# Editing a nanobody against a HECT domain protein

A tryptophan, the largest of the amino acids, sits on a glutamate-rich helix of this target, a HECT domain-containing protein from Clupeocephala. The binder is a 114-residue nanobody.

Target sequence, possibly a single domain of the protein: MLVASRNDIRGLFDVKWSPQGSNKREQEEDTIFLWEWWLMSIENNELDVTFEELLVFVAGADSVPPLGFSHNCEIQFYDQDPGSNRIPYSSTCALILYLPRSITEEAMFKDLMQMAIKGSVGFGKV

Starting nanobody: QVQLVETGGGLVQPGGSLRLSCTASGFSFDKSSWTWYRQAPGKQRELVAVISKSGGNQNYTDSVRGRFTISRDNTKNMVYLQMNSLKPEDTAVYYCNVLAKQSWGQGTQVTVSS

Nothing here is measured: the structures are predicted, and each outcome comes from comparing modelled interfaces. Numbering runs sequentially along each chain and follows no antibody scheme. Each round edits the incumbent, meaning the best design so far, and is judged against it.

## Round 1: S32G

The binder's Ser32 lies in CDR1. The model cannot place the starting nanobody on the target with confidence, so this serine has no known partner. With glycine there, predicted affinity decreases, and the placement remains uncertain. Glycine may loosen the loop, but there are no contacts to check that against.

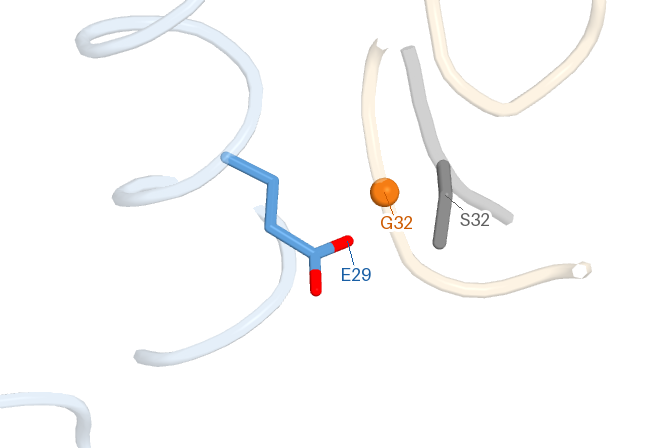
S32G with target Glu29, showing the old side chain in gray, the new one in orange and target residues in blue. Here and below, any dashes link polar atoms that lie close in one sampled model; the text goes by what most predictions agree on, which may be fewer bonds.

## Round 2: N59Y

This edit swaps the binder's Asn59, a CDR2 residue with no dependable contacts, for a large aromatic. The variant is less likely to bind, by the model. It also lacks a reliable pose, so the structure offers no reason.

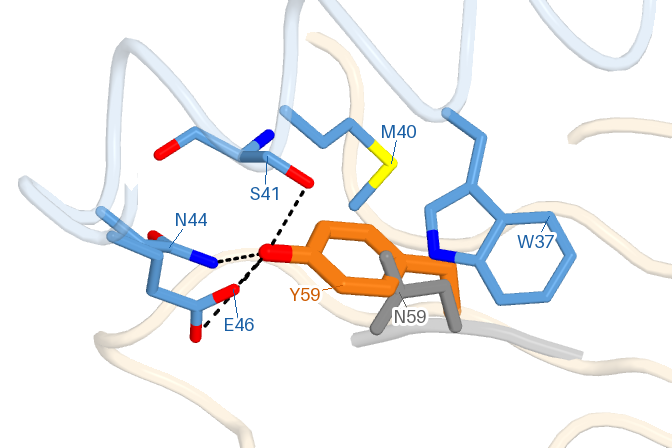
N59Y with target Trp37, Met40, Ser41, Asn44 and Glu46.

## Round 3: S52M

Ser52 of CDR2, likewise without an established partner, becomes a long, nonpolar methionine. Predicted affinity drops. The nanobody still has no settled position, and whether length or lost polarity is responsible stays open.

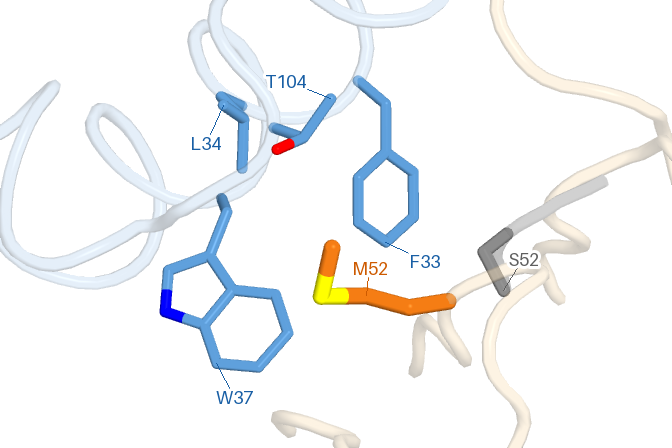
S52M with target Phe33, Leu34, Trp37 and Thr104.

## Round 4: A100L

In CDR3, the binder's Ala100 has no assignable contacts, and leucine enlarges it. Predicted affinity is essentially unchanged. The extra hydrophobic surface does not produce a trustworthy pose, and alanine stays.

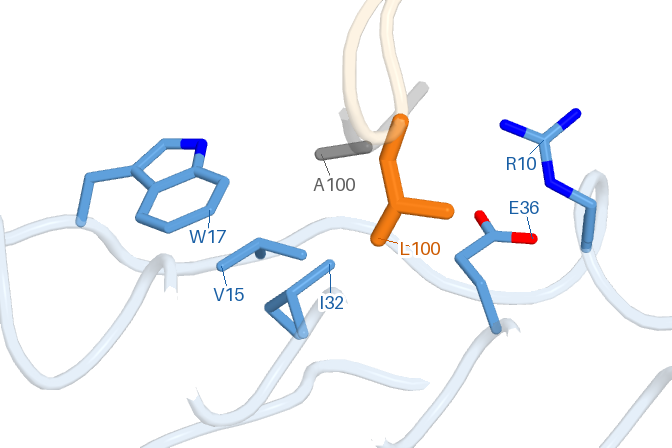
A100L with target Arg10, Val15, Trp17, Ile32 and Glu36.

## Round 5: S28H+S32A

Two CDR1 serines, neither with a known target contact, change together to histidine and alanine. By the model, binding is about as likely as before. The docking remains uncertain, and the edits could be individually neutral or could cancel out. The starting design is still the incumbent.

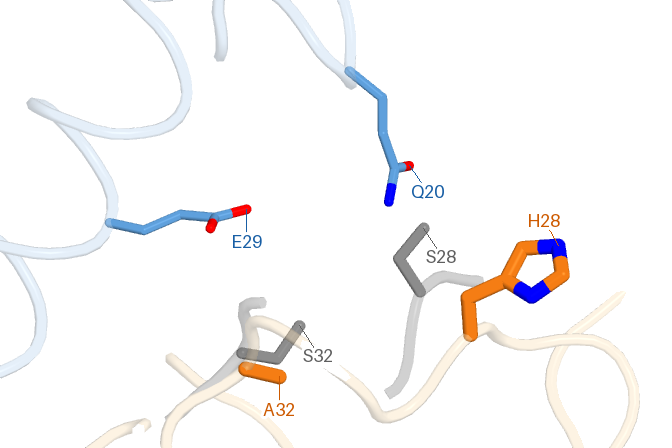
S28H+S32A with target Gln20 and Glu29.

## Round 6: K53N

Here CDR2 gives up the positive charge of Lys53, whose partners cannot yet be assigned. The result is a decrease in predicted affinity. Losing a lysine could be costly against an acidic target, though without a credible pose that is a guess.

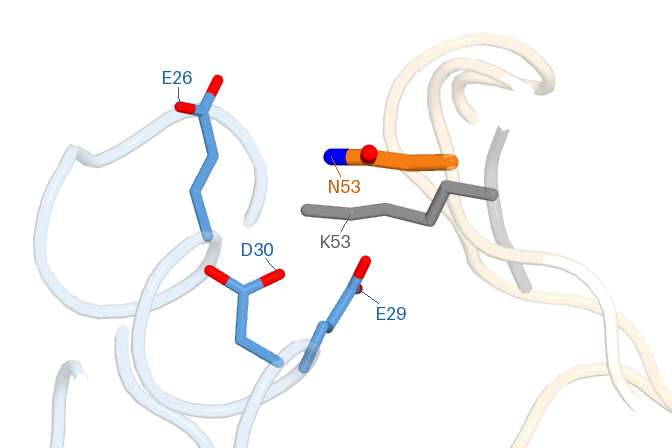
K53N with target Glu26, Glu29 and Asp30.

## Round 7: S33T

The binder's Ser33, in CDR1 and so far without a defined contact, gains a methyl group. The model finds this version less likely to bind. It cannot place this one reliably either, leaving the loss unexplained.

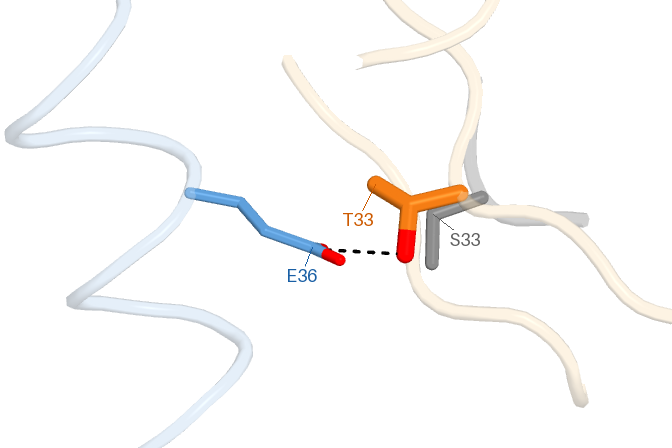
S33T with target Glu36, with the old binder laid onto the new pose.

## Round 8: N57S

Asn57 of CDR2, which has no identifiable partner, shortens to serine. Predicted affinity increases, and N57S becomes the incumbent.

There is now a pose to interpret. The binder's Ser57 rests against target Trp37, while its Val50 and Ser52 lie against target Phe33, one helical turn away. A smaller side chain plausibly lets CDR2 settle close to these two rings.

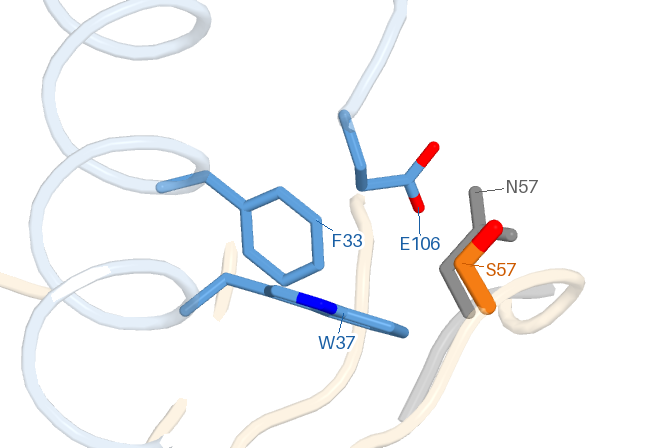
N57S with target Phe33, Trp37 and Glu106.

## Round 9: V50F

The binder's Val50, at the base of CDR2, touches target Phe33 and is replaced by phenylalanine. Predicted affinity falls sharply, and the model no longer finds a convincing pose. Pairing two aromatics can sound attractive, but a space that suits valine probably cannot hold a ring. Valine stays.

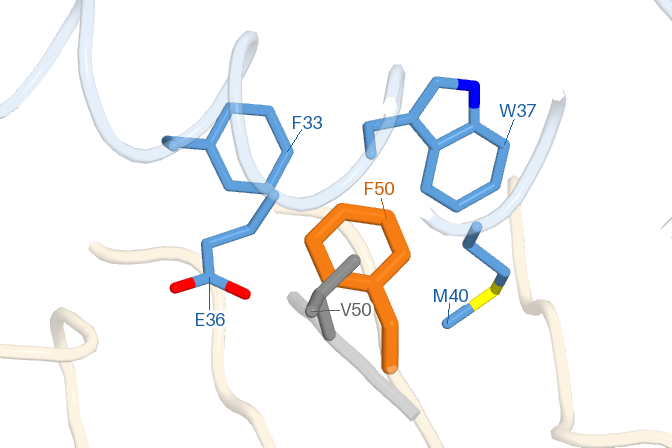
V50F with target Phe33, Glu36, Trp37 and Met40.

## Round 10: S52N+Q58T

Both edits are in CDR2, where Ser52 lies against target Phe33 and Gln58 only grazes target Trp37. The double variant is far more likely to bind, by the model, and takes over as the incumbent.

Asn52 keeps the Phe33 contact, and Thr58 just brushes both rings. The larger changes are elsewhere. The binder's Lys31 forms a salt bridge with target Glu26, and its Asn59 hydrogen-bonds to target Ser41 and the backbone of Trp37. The binder's Ser57 no longer leans on Trp37. This suggests that the nanobody reseats along the helix, although neither edit can be credited alone.

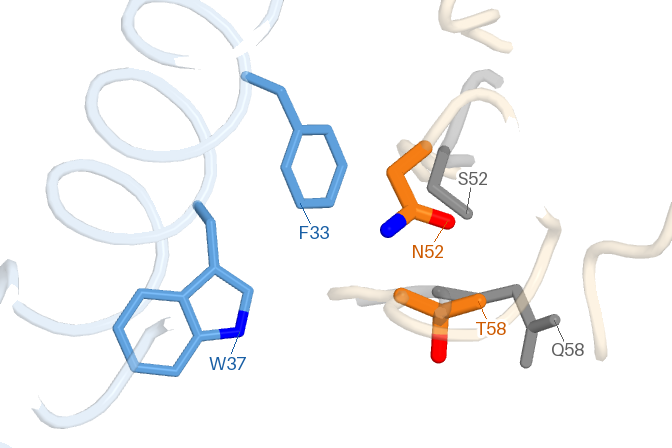
S52N+Q58T with target Phe33 and Trp37.

## Round 11: S57F

In the incumbent, Ser57 sits against target Phe33 and hydrogen-bonds to target Glu106. Substituting phenylalanine brings a large decrease in predicted affinity.

The new ring touches Glu106 but has no hydroxyl to offer it, and the bond from the binder's Asn59 to target Ser41 also disappears. Bulk here probably displaces CDR2, which fits serine's earlier advantage over asparagine. Serine is kept.

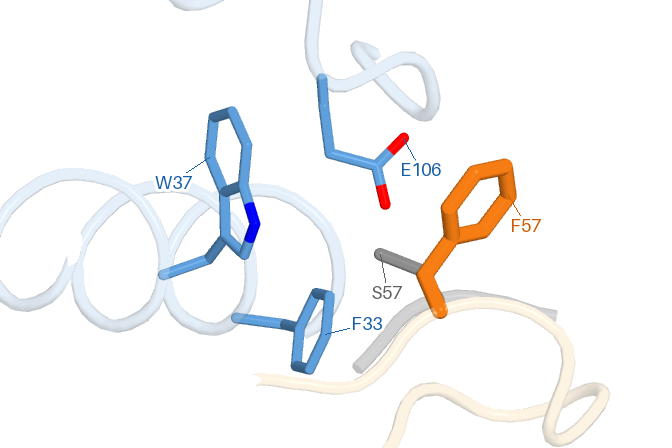
S57F with target Phe33, Trp37 and Glu106.

## Round 12: K31S+G56S

The binder's Lys31 in CDR1 pairs with target Glu26, while Gly56 in CDR2 has no consistent target contact. With serine at both, the design is much less likely to bind, by the model, and is dropped.

Ser31 makes only a glancing contact with target Glu29, Ser56 finds no steady partner, and binder Asn59 again loses target Ser41. The missing salt bridge is an obvious suspect. However, replacing a glycine can strain a turn, so either edit could be responsible.

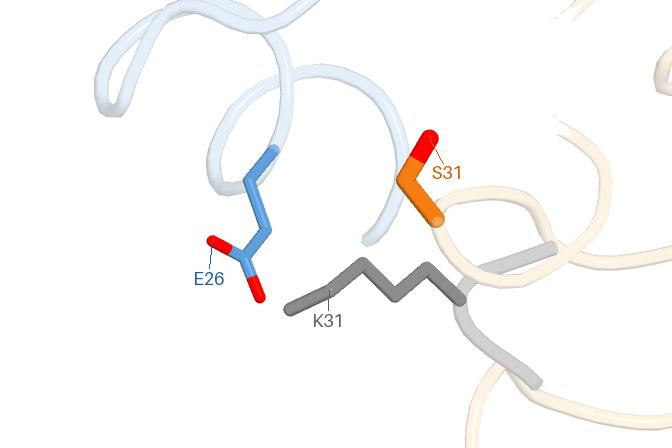
K31S, one edit of the pair, with target Glu26.

## Round 13: K31Y+S57V

This pair replaces the binder's Lys31, the partner of target Glu26, and its Ser57, which meets target Phe33 and Glu106. Predicted affinity decreases steeply, and no reliable pose survives.

Tyrosine cannot supply lysine's charge, and valine cannot make serine's side-chain hydrogen bond. Both losses may matter, but their shares cannot be separated. The incumbent stands.

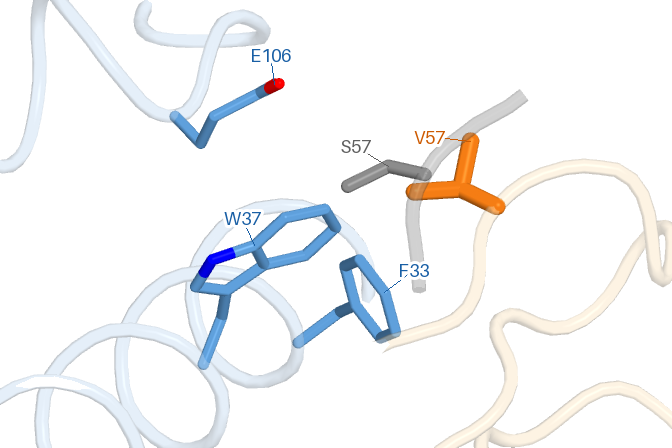
S57V, one edit of the pair, with target Phe33, Trp37 and Glu106.

## Round 14: S33H

The binder's Ser33 now touches target Phe33 (the matching numbers are a coincidence). With histidine in its place, predicted affinity rises, and the edit is carried forward.

His33 lies against target Glu29, Asp30 and Phe33 and hydrogen-bonds to Asp30. The backbone of binder Thr58 also gains a hydrogen bond to target Trp37. A polar ring seems well suited to a spot where acidic and aromatic groups meet. Threonine in round 7 had neither the ring nor the reach, though it was also tried before there was a settled pose.

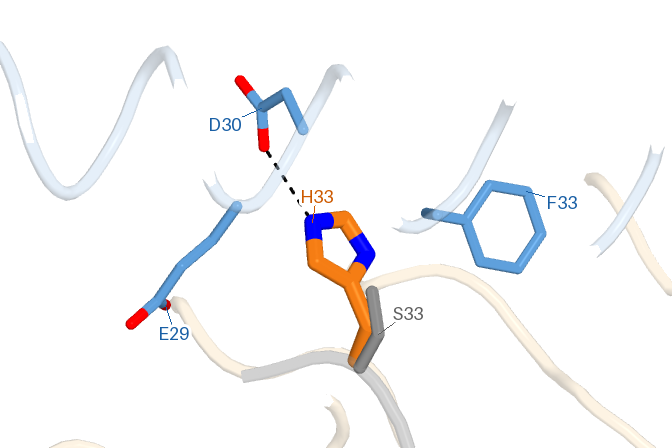
S33H with target Glu29, Asp30 and Phe33.

## Round 15: K101T

Lys101 in CDR3 hydrogen-bonds to Gln20 on a target loop, and becomes threonine. Predicted affinity holds about level.

Thr101 makes no lasting contact, while the binder's Ala100 picks up one with target Glu29. Either the lysine's bond contributes little or the new contact makes up for it. The incumbent keeps Lys101.

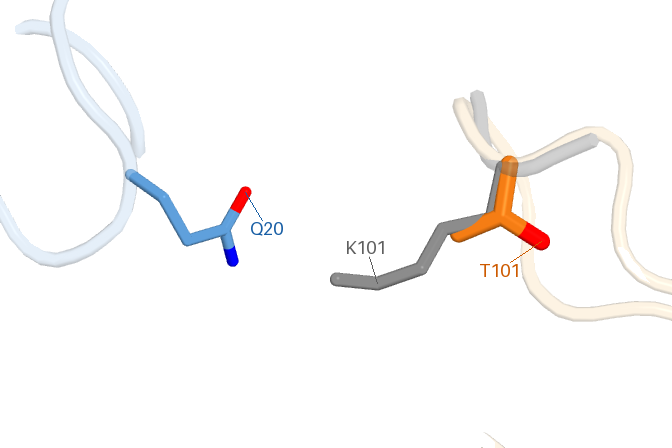
K101T with target Gln20.

## Round 16: N59I

The binder's Asn59 lies against target Trp37 and Met40 and hydrogen-bonds to Ser41 and the Trp37 backbone. Changing it to isoleucine makes binding less likely, by the model.

Ile59 touches target Phe33, Glu36, Trp37 and Met40, and binder Ala100 reaches Glu29, but both of the asparagine's hydrogen bonds are gone. The binder's Leu47 and Val50 also lose Met40, and Thr58 loses its backbone bond to Trp37. The amide probably holds CDR2 in register in a way that broader packing cannot. Tyrosine in round 2 lacked that amide too.

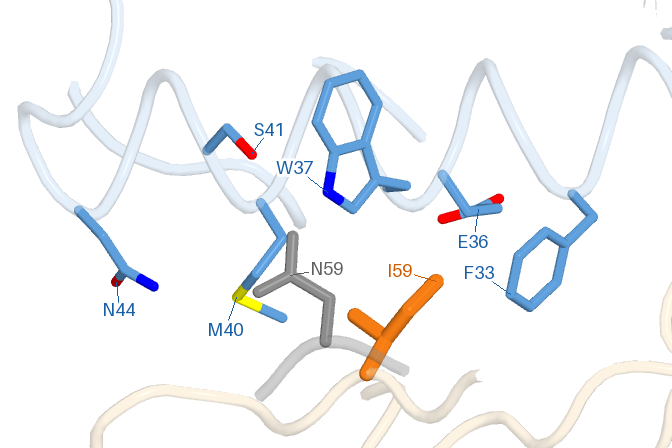
N59I with target Phe33, Glu36, Trp37, Met40, Ser41 and Asn44.

## The best design

The overall best is the round 14 design, S33H+S52N+N57S+Q58T. Its predicted affinity is far above that of the start, and its interface is modelled with confidence.

Final sequence: QVQLVETGGGLVQPGGSLRLSCTASGFSFDKSHWTWYRQAPGKQRELVAVINKSGGSTNYTDSVRGRFTISRDNTKNMVYLQMNSLKPEDTAVYYCNVLAKQSWGQGTQVTVSS

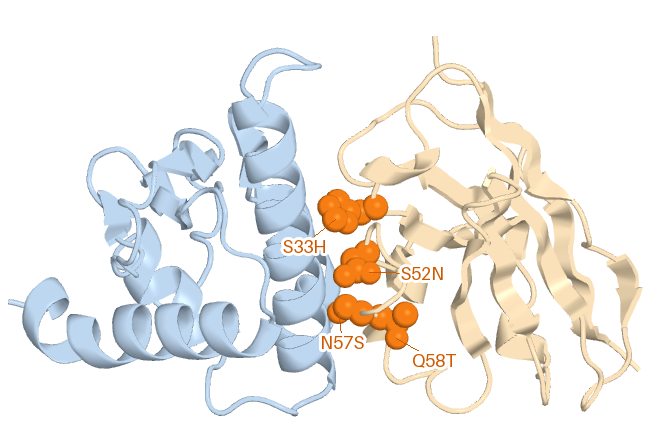
The whole final complex, with the target in pale blue, the binder in pale orange and the side chains that differ from the start as orange spheres.

## What this target wants

The predictions favor a binder that runs along the helix bearing target Phe33, Trp37 and Met40. Phe33 is the hub, touched by the binder's His33, Val50, Asn52, Ser57 and Leu99, while binder Leu47, Val50 and Asn59 cover Met40.

In CDR2, the model prefers compact side chains: valine at 50, a small hydroxyl at 57 for target Glu106, and an amide at 59 for target Ser41 and the Trp37 backbone. Asn52 and Thr58 are supported only as a pair.

At the acidic end of the helix, it favors complementary polar groups. The binder's His33 hydrogen-bonds to target Asp30, Lys53 forms a salt bridge with the same residue, and Lys31 pairs with Glu26, although Lys31 is never edited alone. At the other end, framework Tyr60 and Asp62 use their backbones to bond to target Asn44, and Arg65 pairs with target Glu46. These framework contacts go untested. In CDR3, position 101 tolerates threonine.

The predictions argue against aromatic bulk at binder positions 50 and 57, against removing the lysines that face the acidic patch, and against trading Asn59's hydrogen bonds for more hydrophobic contact.